Refining an antibody against a bacterial lipocalin-like protein

The target is a bacterial lipocalin-like domain-containing protein, or possibly one domain of it. The binding site spans several strands and their neighboring loops.

Target sequence: MDPLLQHWIHSHEEDTDTEMVFRPASFNFPPARGRKGFELSPDGALIDYGIGPADRRQQTSGKWKRTGDDLTLDAGARRVLKIVSVSNDRLVAKK

Starting antibody Fv: VH: EVKLEESGGGLVQPGGSMKLSCAASGFPLSNFRIDWVRQSPEKGLEWVAEIQVRGYDYAIHYAESVKGRFTVSRDDSKSSVYLQMNSLRAEDTGIYYCSGRPIPYWGQGTLVTVSA VL: QVVLTQSPGIMSASPGEKVTITCSASSSVNNIYWFQQKPGTSPKLWIYSTSWLASGVPARFRGSGSGTSYSLTISRMEAEDAATYYCQQKNDDTLTFGGGTKLEIK

A model of the two together, with the target as the first chain:
């Protein structure tokens, strides 16, 4: 099973100056006002979880693709995360 | 083998109660949001409820047709999701599926018949 | 709550015919998902995010649309395409399905 095929939630407490850390949806996150995340499905389907006005969750469907270390997320606005490492319980990308 | 399996369906009288289970094996259910979806000849597929993952505080949403009567819950330590159905009506009759995301696993369904 | 209306409710097509199934939303939605279901089986995700084919779906299938108007098209009907097709949308709070379109082979 490709470990990338999960619901990833940004664990901003674990970020460094140059890297972002994401954890699986079941991770025991400290309290926060809201968290960004994304669901990566096997067929390239994406749900992007954003934080809208008044800290409400926003969900936008779209598509994702991995080419080498580049993870492209396209849910209206396209962004590319450069993967540093991925395992079953941790995804690290360059900022 | 990856599997979602629903159970607990059967015949029940109007006004009665029933609890359905959705058991996961071969994958970590704790990373999946789960929907209950039912199907009848008259209405086709009808979404019933969603339960989110821990990272989103296990948020729960219900279809308007079942609010106040149905309760969804999950126990990730038992790899299971449940649907408690109360005050059942004839229109609740159907095959009840559980379905997961991000990987679109579906169970085989369990039949609930509400009939006097 | 968004209501999805599918048209037609039932239709037949001969092998090789072009098939178009429509899904209208009562208010604007971001994307539509399509499911295929054959008798005695669970629904299968067929088209993601309006236009992307799920794994294993033949290239003769196409999804399109935006706003309140969406469609599933089969460029050349095959016998194996006979099934019931459902559209679905998800917003932040709810999922809704269309009423289904039963597609039969002539």
């Amino acid at each position: 099973m490709d470990p990338l095929l999960q619901h990833w939630i940004h664990s901003h407490e674990e970020d460094t100056d140059t890297e972002m850390v994401f954890r699986p949806a079941s991770f025991n996150f400290p309290p926060a006002r809201g968290r960004k995340g994304f669901e990566l499905s096997p067929d390239g389907a994406l749900i992007d979880y954003g934080i809208g006005p008044a800290d409400r969750r926003q969900q936008t469907s779209g598509k994702w693709k991995r080419t080498g270390d580049d993870l492209t997320l396209d849910a209206g606005a396209r962004r590319v995360l450069k993967i540093v490492s991925v395992s079953n319980d941790r995804l690290v990308a360059k900022k | 083998e990856v599997k979602l399996e629903e159970s607990g369906g059967g015949l029940v009288q109007p006004g009665g109660s029933m609890k359905l289970s959705c058991a996961a094996s071969g994958f970590p259910l704790s990373n999946f949001r789960i929907d209950w979806v039912r199907q009848s000849p008259e209405k086709g597929l009808e979404w019933v409820a969603e339960i989110q993952v821990r990272g989103y505080d296990y948020a729960i949403h219900y279809a308007e047709s079942v609010k106040g009567r149905f309760t969804v819950s999950r126990d990730d330590s038992k790899s299971s999701v449940y649907l408690q159905m109360n005050s059942l009506r004839a229109e609740d009759t159907g095959i009840y599926y559980c379905s997961g995301r991000p990987i679109p696993y579906w169970g085989q369904g369990t039949l609930v018949t509400v009939s006097a | 709550q968004v209501v999805l209306t599918q048209s037609p409710g039932i239709m037949s097509a001969s092998p090789g015919e072009k098939v178009t199934i429509t899904c209208s939303a009562s208010s604007s939605v971001n994307n539509i998902y399509w499911f295929q279901q054959k008798p005695g089986t669970s629904p299968k995700l067929w088209i993601y995010s309006t236009s992307w084919l799920a794994s294993g779906v033949p290239a003769r299938f196409r999804g399109s649309g935006s706003g309140t108007s969406y469609s599933l098209t089969i460029s050349r009907m095959e016998a194996e395409d006979a099934a019931t097709y459902y559209c679905q949308q998800k917003n932040d709070d709810t999922l809704t399905f269309g009423g289904g379109t039963k597609l039969e082979i002539k």

Antibody residues are marked HC (heavy chain) or LC (light chain) and numbered sequentially along each chain. Unmarked residues belong to the target. Every structure, gain, loss and tie here is computed rather than measured. Each step mutates the current lead, the best design so far.

Problem: Step 1 combines HC A59T and LC S49R. The alanine grazes R57, while the serine packs on G62 and hydrogen-bonds to its backbone. What happens?

Solution: Predicted affinity falls sharply, and no reliable pose emerges. Arginine may be too bulky beside G62, but neither mutation is tested alone.

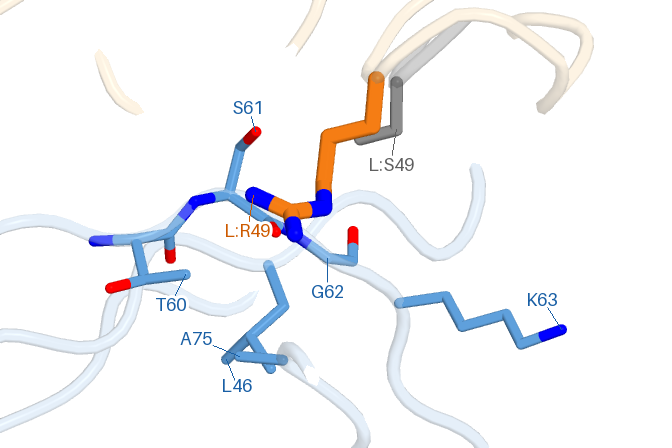
LC S49R, overlaid on the earlier pose near S61, G62 and K63, with the old side chain gray, the new one orange and target residues blue. These views use one predicted model apiece and draw its polar contacts as dashes; the description keeps to bonds found in a majority of the models.

Problem: Step 2 pairs HC N31G with HC Y56D. The asparagine hydrogen-bonds to S26, and the tyrosine lies against H7, I9, Y49 and R57. How does the pair fare?

Solution: It is predicted to be very harmful, leaving the complex without a trustworthy model. Lost hydrogen bonding and a charge in place of a broad packing surface could both contribute.

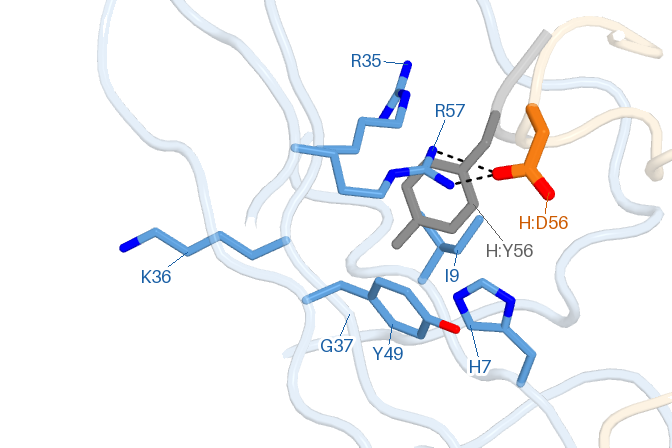
HC Y56D near H7, I9, Y49 and R57.

Problem: LC D92 makes two hydrogen bonds with Q59. What does LC D92N do in step 3?

Solution: It is predicted to be harmless, and the lead stands. The bond from its backbone persists, suggesting that the charge matters little.

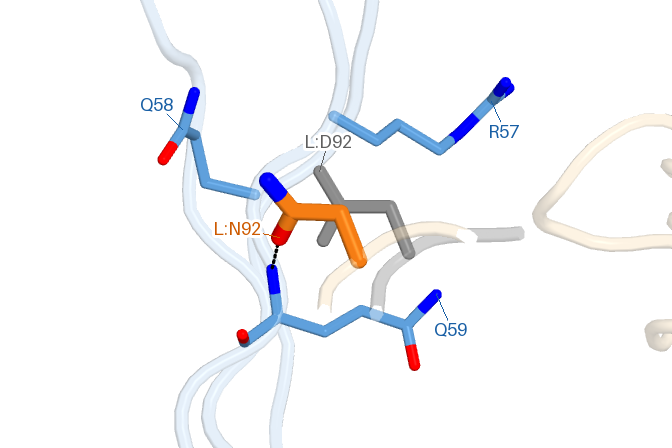
LC D92N beside R57, Q58 and Q59.

Problem: Step 4 makes HC S30A, where serine just brushes S26. Does it matter?

Solution: Predicted binding is stronger, and this becomes the current lead. Alanine only skims A25 and S26, so the contacts do not explain the gain.

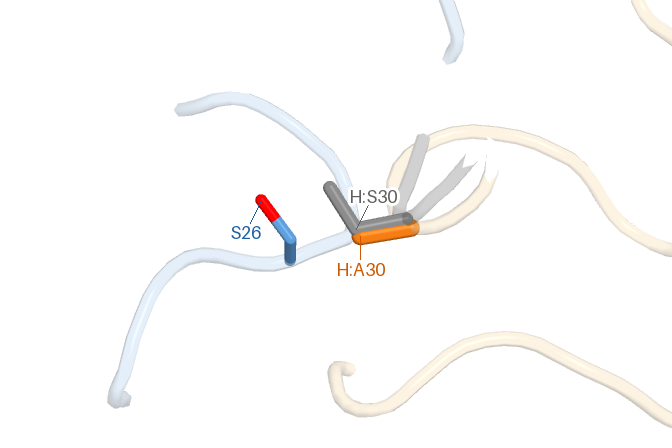
HC S30A beside S26.

Problem: Step 5 tries HC R33K and HC I103V. The arginine forms a salt bridge with E39 and a hydrogen bond with Y49, and the isoleucine rests on P42. What follows?

Solution: The variant underperforms badly in silico and finds no dependable pose. Both replacements are shorter, so either may fail to reach its partners.

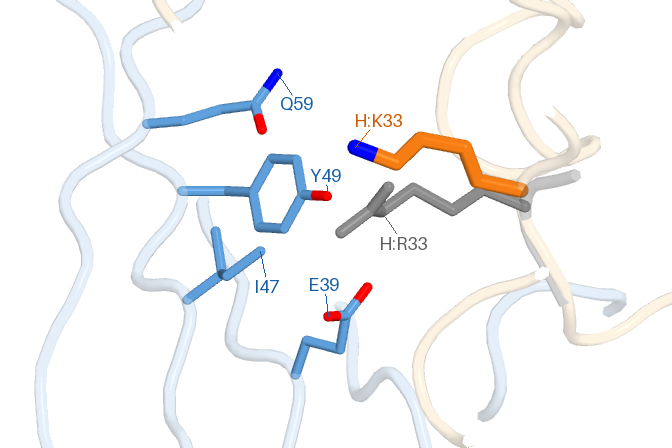
HC R33K near E39, Y49 and Q59.

Problem: Step 6 introduces HC A59E and LC W52D. The alanine is at the edge of R57, and the tryptophan packs on K63. What is the effect?

Solution: The pair is predicted to stabilize the complex, and both mutations are kept. HC E59 forms a salt bridge with R57, and LC D52 with K63. Matching these positive charges probably outweighs the contacts LC D92 loses.

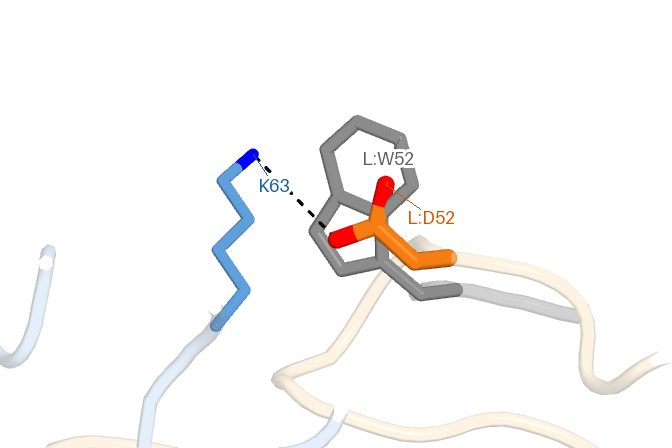
LC W52D beside K63.

Problem: HC P102 packs on Q6 and hydrogen-bonds through its backbone to S41, while LC Y33 covers S61. How do HC P102I and LC Y33L fare in step 7?

Solution: Predicted binding is much weaker. Isoleucine touches E39 and S41 without the hydrogen bond, and leucine hardly reaches S61. The HC R33 bridge to E39 also disappears, suggesting that CDR-H3 reshapes its surroundings.

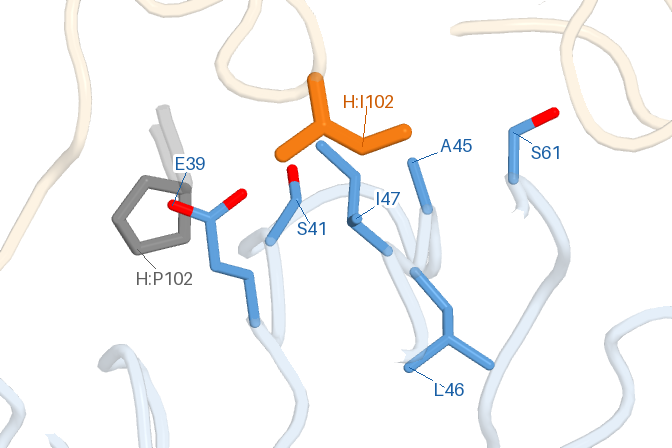
HC P102I near E39 and S41, with the old binder overlaid on the new pose.

Problem: Step 8 makes HC V53M, HC Y56W and LC Y48F. The valine touches A25, HC Y56 fills the patch around I9, and LC Y48 lies along D43 to A45, hydrogen-bonding to D43. What results?

Solution: Predicted affinity is about unchanged, so the lead stays. Methionine adds H7, while the new rings keep most of the packing but lose the tyrosines' hydrogen bonds. Gains and losses may cancel.

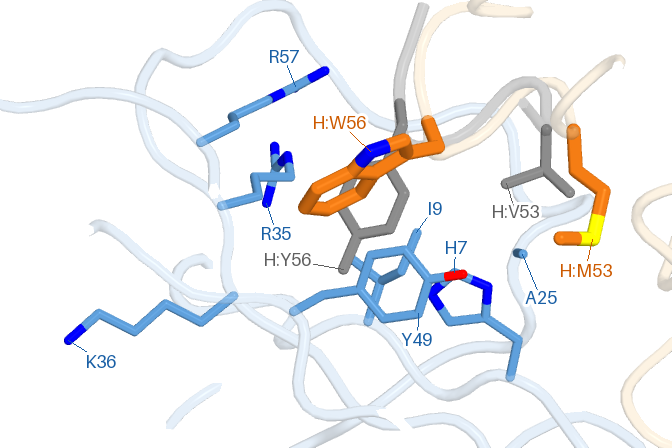
HC Y56W and HC V53M near H7, I9, A25 and Y49.

Problem: HC E59 bridges to R57, and HC R101 lightly touches E39. What comes of HC E59D with HC R101E in step 9?

Solution: They are predicted to destabilize the complex. Aspartate keeps the bridge, but HC E101 puts a negative charge near E39, making repulsion a plausible cause.

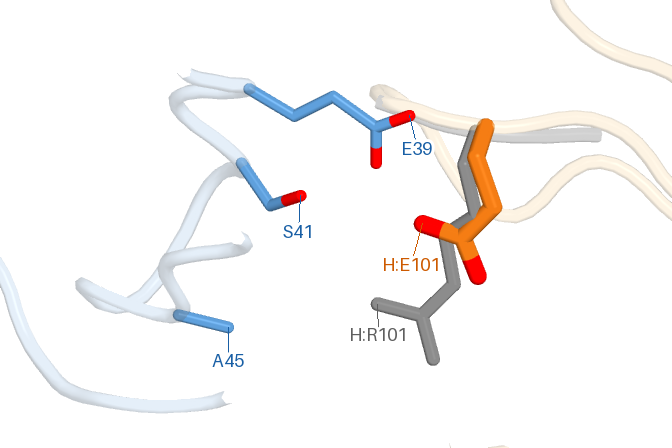
HC R101E near E39, S41 and A45.

Problem: Step 10 combines HC G55R, HC E59Y and LC Y48F. The glycine shares a backbone hydrogen bond with A25, the glutamate pairs with R57, and the tyrosine bonds to D43. How does it go?

Solution: Predicted affinity drops steeply. Arginine sits near the like-charged R35, HC Y59 trades the salt bridge for contact with R56, and HC R54 loses S26 and N28. Phenylalanine keeps its packing and was tolerated in step 8, so the HC mutations are likelier causes.

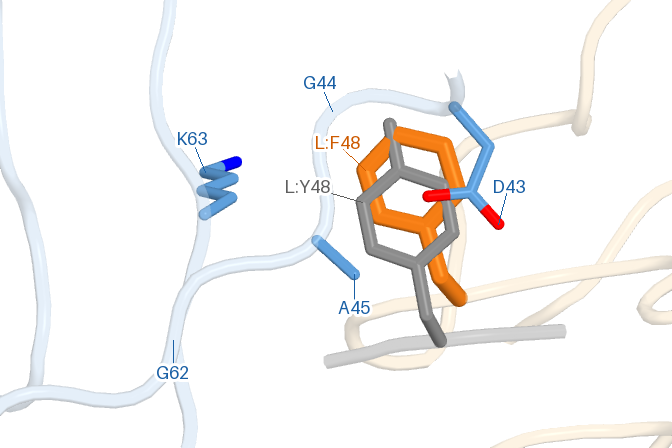
LC Y48F beside D43, G44 and A45.

Problem: Step 11 joins HC Y56M with LC D92N. The tyrosine packs around I9 and bonds to the G37 backbone, while the aspartate now only grazes Q58 and Q59. What happens?

Solution: The variant outperforms the lead in silico and replaces it. Methionine keeps H7, I9, Y49 and R57, so flexible hydrophobic bulk seems sufficient. LC N92 packs on Q58 and bonds twice to the Q59 backbone. It was neutral on an earlier lead, but here the credit cannot be divided.

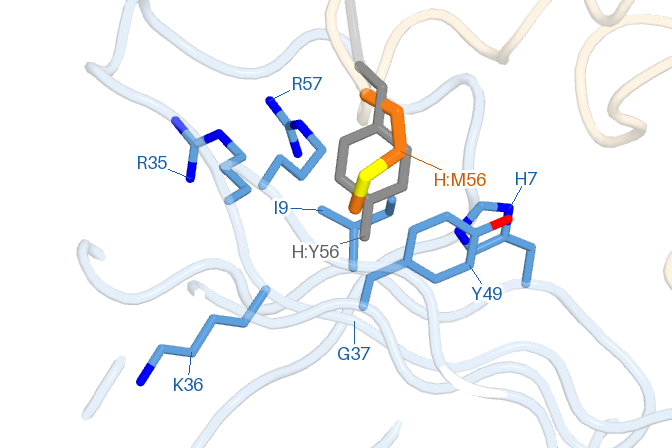
HC Y56M near H7, I9, Y49 and R57.

Problem: HC P104 leans on P42. What does HC P104M do in step 12?

Solution: Predicted binding stays level, and the mutation is not kept. Methionine makes no lasting target contact, so that touch appears dispensable.

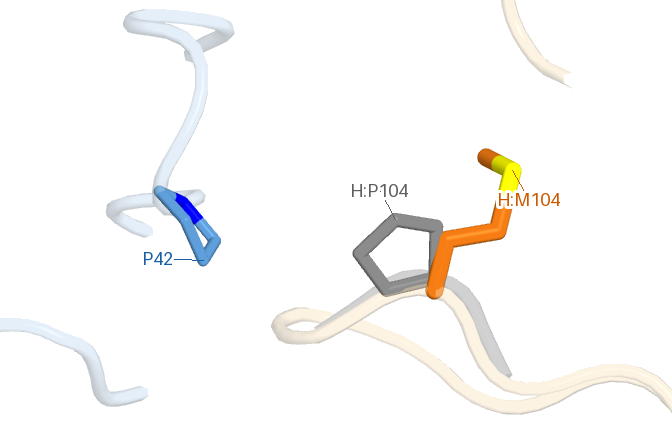
HC P104M near P42.

Problem: Step 13 tries HC R33Y with HC I103V. The arginine engages E39 and Y49, and the isoleucine packs on M1 and P42. What is the result?

Solution: The pair is predicted to be severely harmful. Tyrosine turns to H7, valine keeps only P42, and HC Q52 loses Y49. HC R101 takes over E39 and Y49, apparently without compensating. As in step 5, either mutation could be responsible.

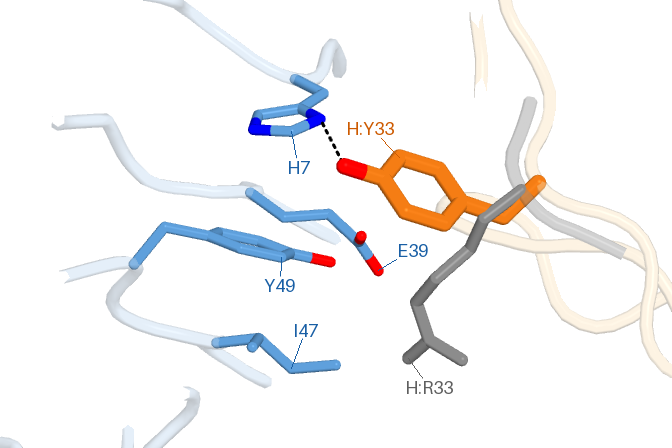
HC R33Y near H7, E39 and Y49.

Problem: Step 14 makes HC R101F, HC P102S and LC Y33E. The arginine skims E39 and S41, the proline bonds to S41, and the tyrosine packs on S61. How do they fare?

Solution: Predicted affinity falls. Phenylalanine packs widely, from E39 to I47, serine bonds to E39 and L40, and glutamate bonds to S61. Losing the S41 bond and the HC R33 salt bridge may outweigh these additions.

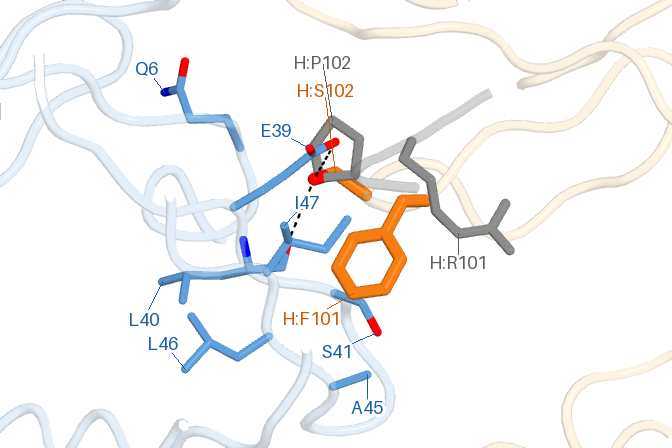
HC P102S and HC R101F near E39, L40, S41 and I47.

Problem: LC N91 has no persistent target contact. Does LC N91G matter in step 15?

Solution: It is predicted to be neutral, leaving the lead in place. Glycine just brushes Q59, and the missing side chain probably contributed little.

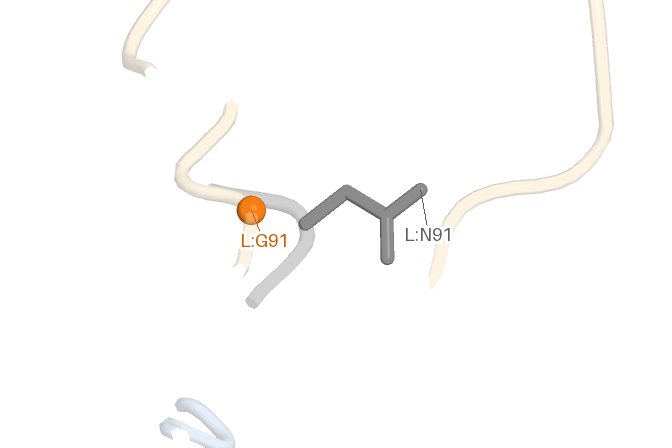
LC N91G, with no target residue close enough to draw.

Problem: Step 16 combines LC K90L, LC N91G and LC D93E. The lysine packs on I47 and bonds to Q59, the asparagine lacks a steady partner, and the aspartate grazes Q59. What follows?

Solution: Together they are predicted to be helpful, and all are kept. Leucine packs on I47, Q59 and S61, the glycine backbone bonds to Q59, and glutamate skims R56 and R57. HC R33 leaves E39 for Q59, and HC E50 bridges to R57. Glycine alone was neutral, so the gain presumably needs another mutation, perhaps leucine beside the nonpolar I47.

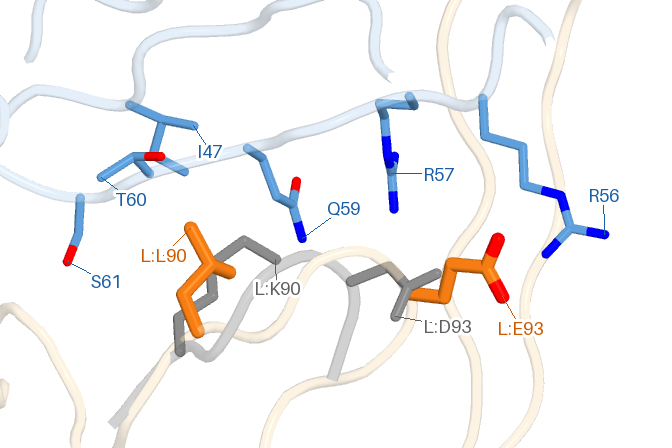
LC K90L and LC D93E near I47, R56, R57, Q59 and S61.

This last lead is the best overall, with a confidently modelled interface and much stronger predicted binding than the start. It carries HC S30A, HC Y56M, HC A59E, LC W52D, LC K90L, LC N91G, LC D92N and LC D93E.

Final design: VH: EVKLEESGGGLVQPGGSMKLSCAASGFPLANFRIDWVRQSPEKGLEWVAEIQVRGMDYEIHYAESVKGRFTVSRDDSKSSVYLQMNSLRAEDTGIYYCSGRPIPYWGQGTLVTVSA VL: QVVLTQSPGIMSASPGEKVTITCSASSSVNNIYWFQQKPGTSPKLWIYSTSDLASGVPARFRGSGSGTSYSLTISRMEAEDAATYYCQQLGNETLTFGGGTKLEIK

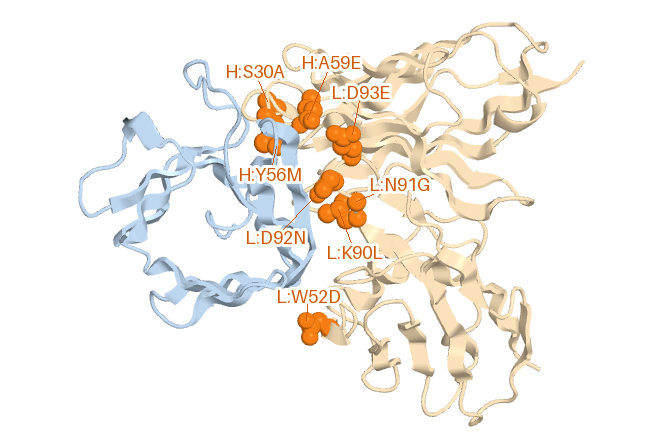
The final complex, with the target pale blue, the binder pale orange and mutated side chains as orange spheres.

What does this target want? The predictions favor acids at HC 59 and LC 52 facing R57 and K63, and arginine near E39, finally supplied by HC R101. They favor hydrophobic bulk at HC 56 over I9 and Y49, leucine at LC 90 against I47, and alanine at HC 30. Hydrogen bonds from HC N31 to S26, HC G55 to A25, HC P102 to S41, and LC G91 and LC N92 to Q59 complete the main anchors.

The predictions also favor keeping HC R33, HC I103 and LC Y33, and avoiding acids at HC 56 or HC 101 and arginine at HC 55 or LC 49. These cautions come from combined mutations, so each position's share remains uncertain.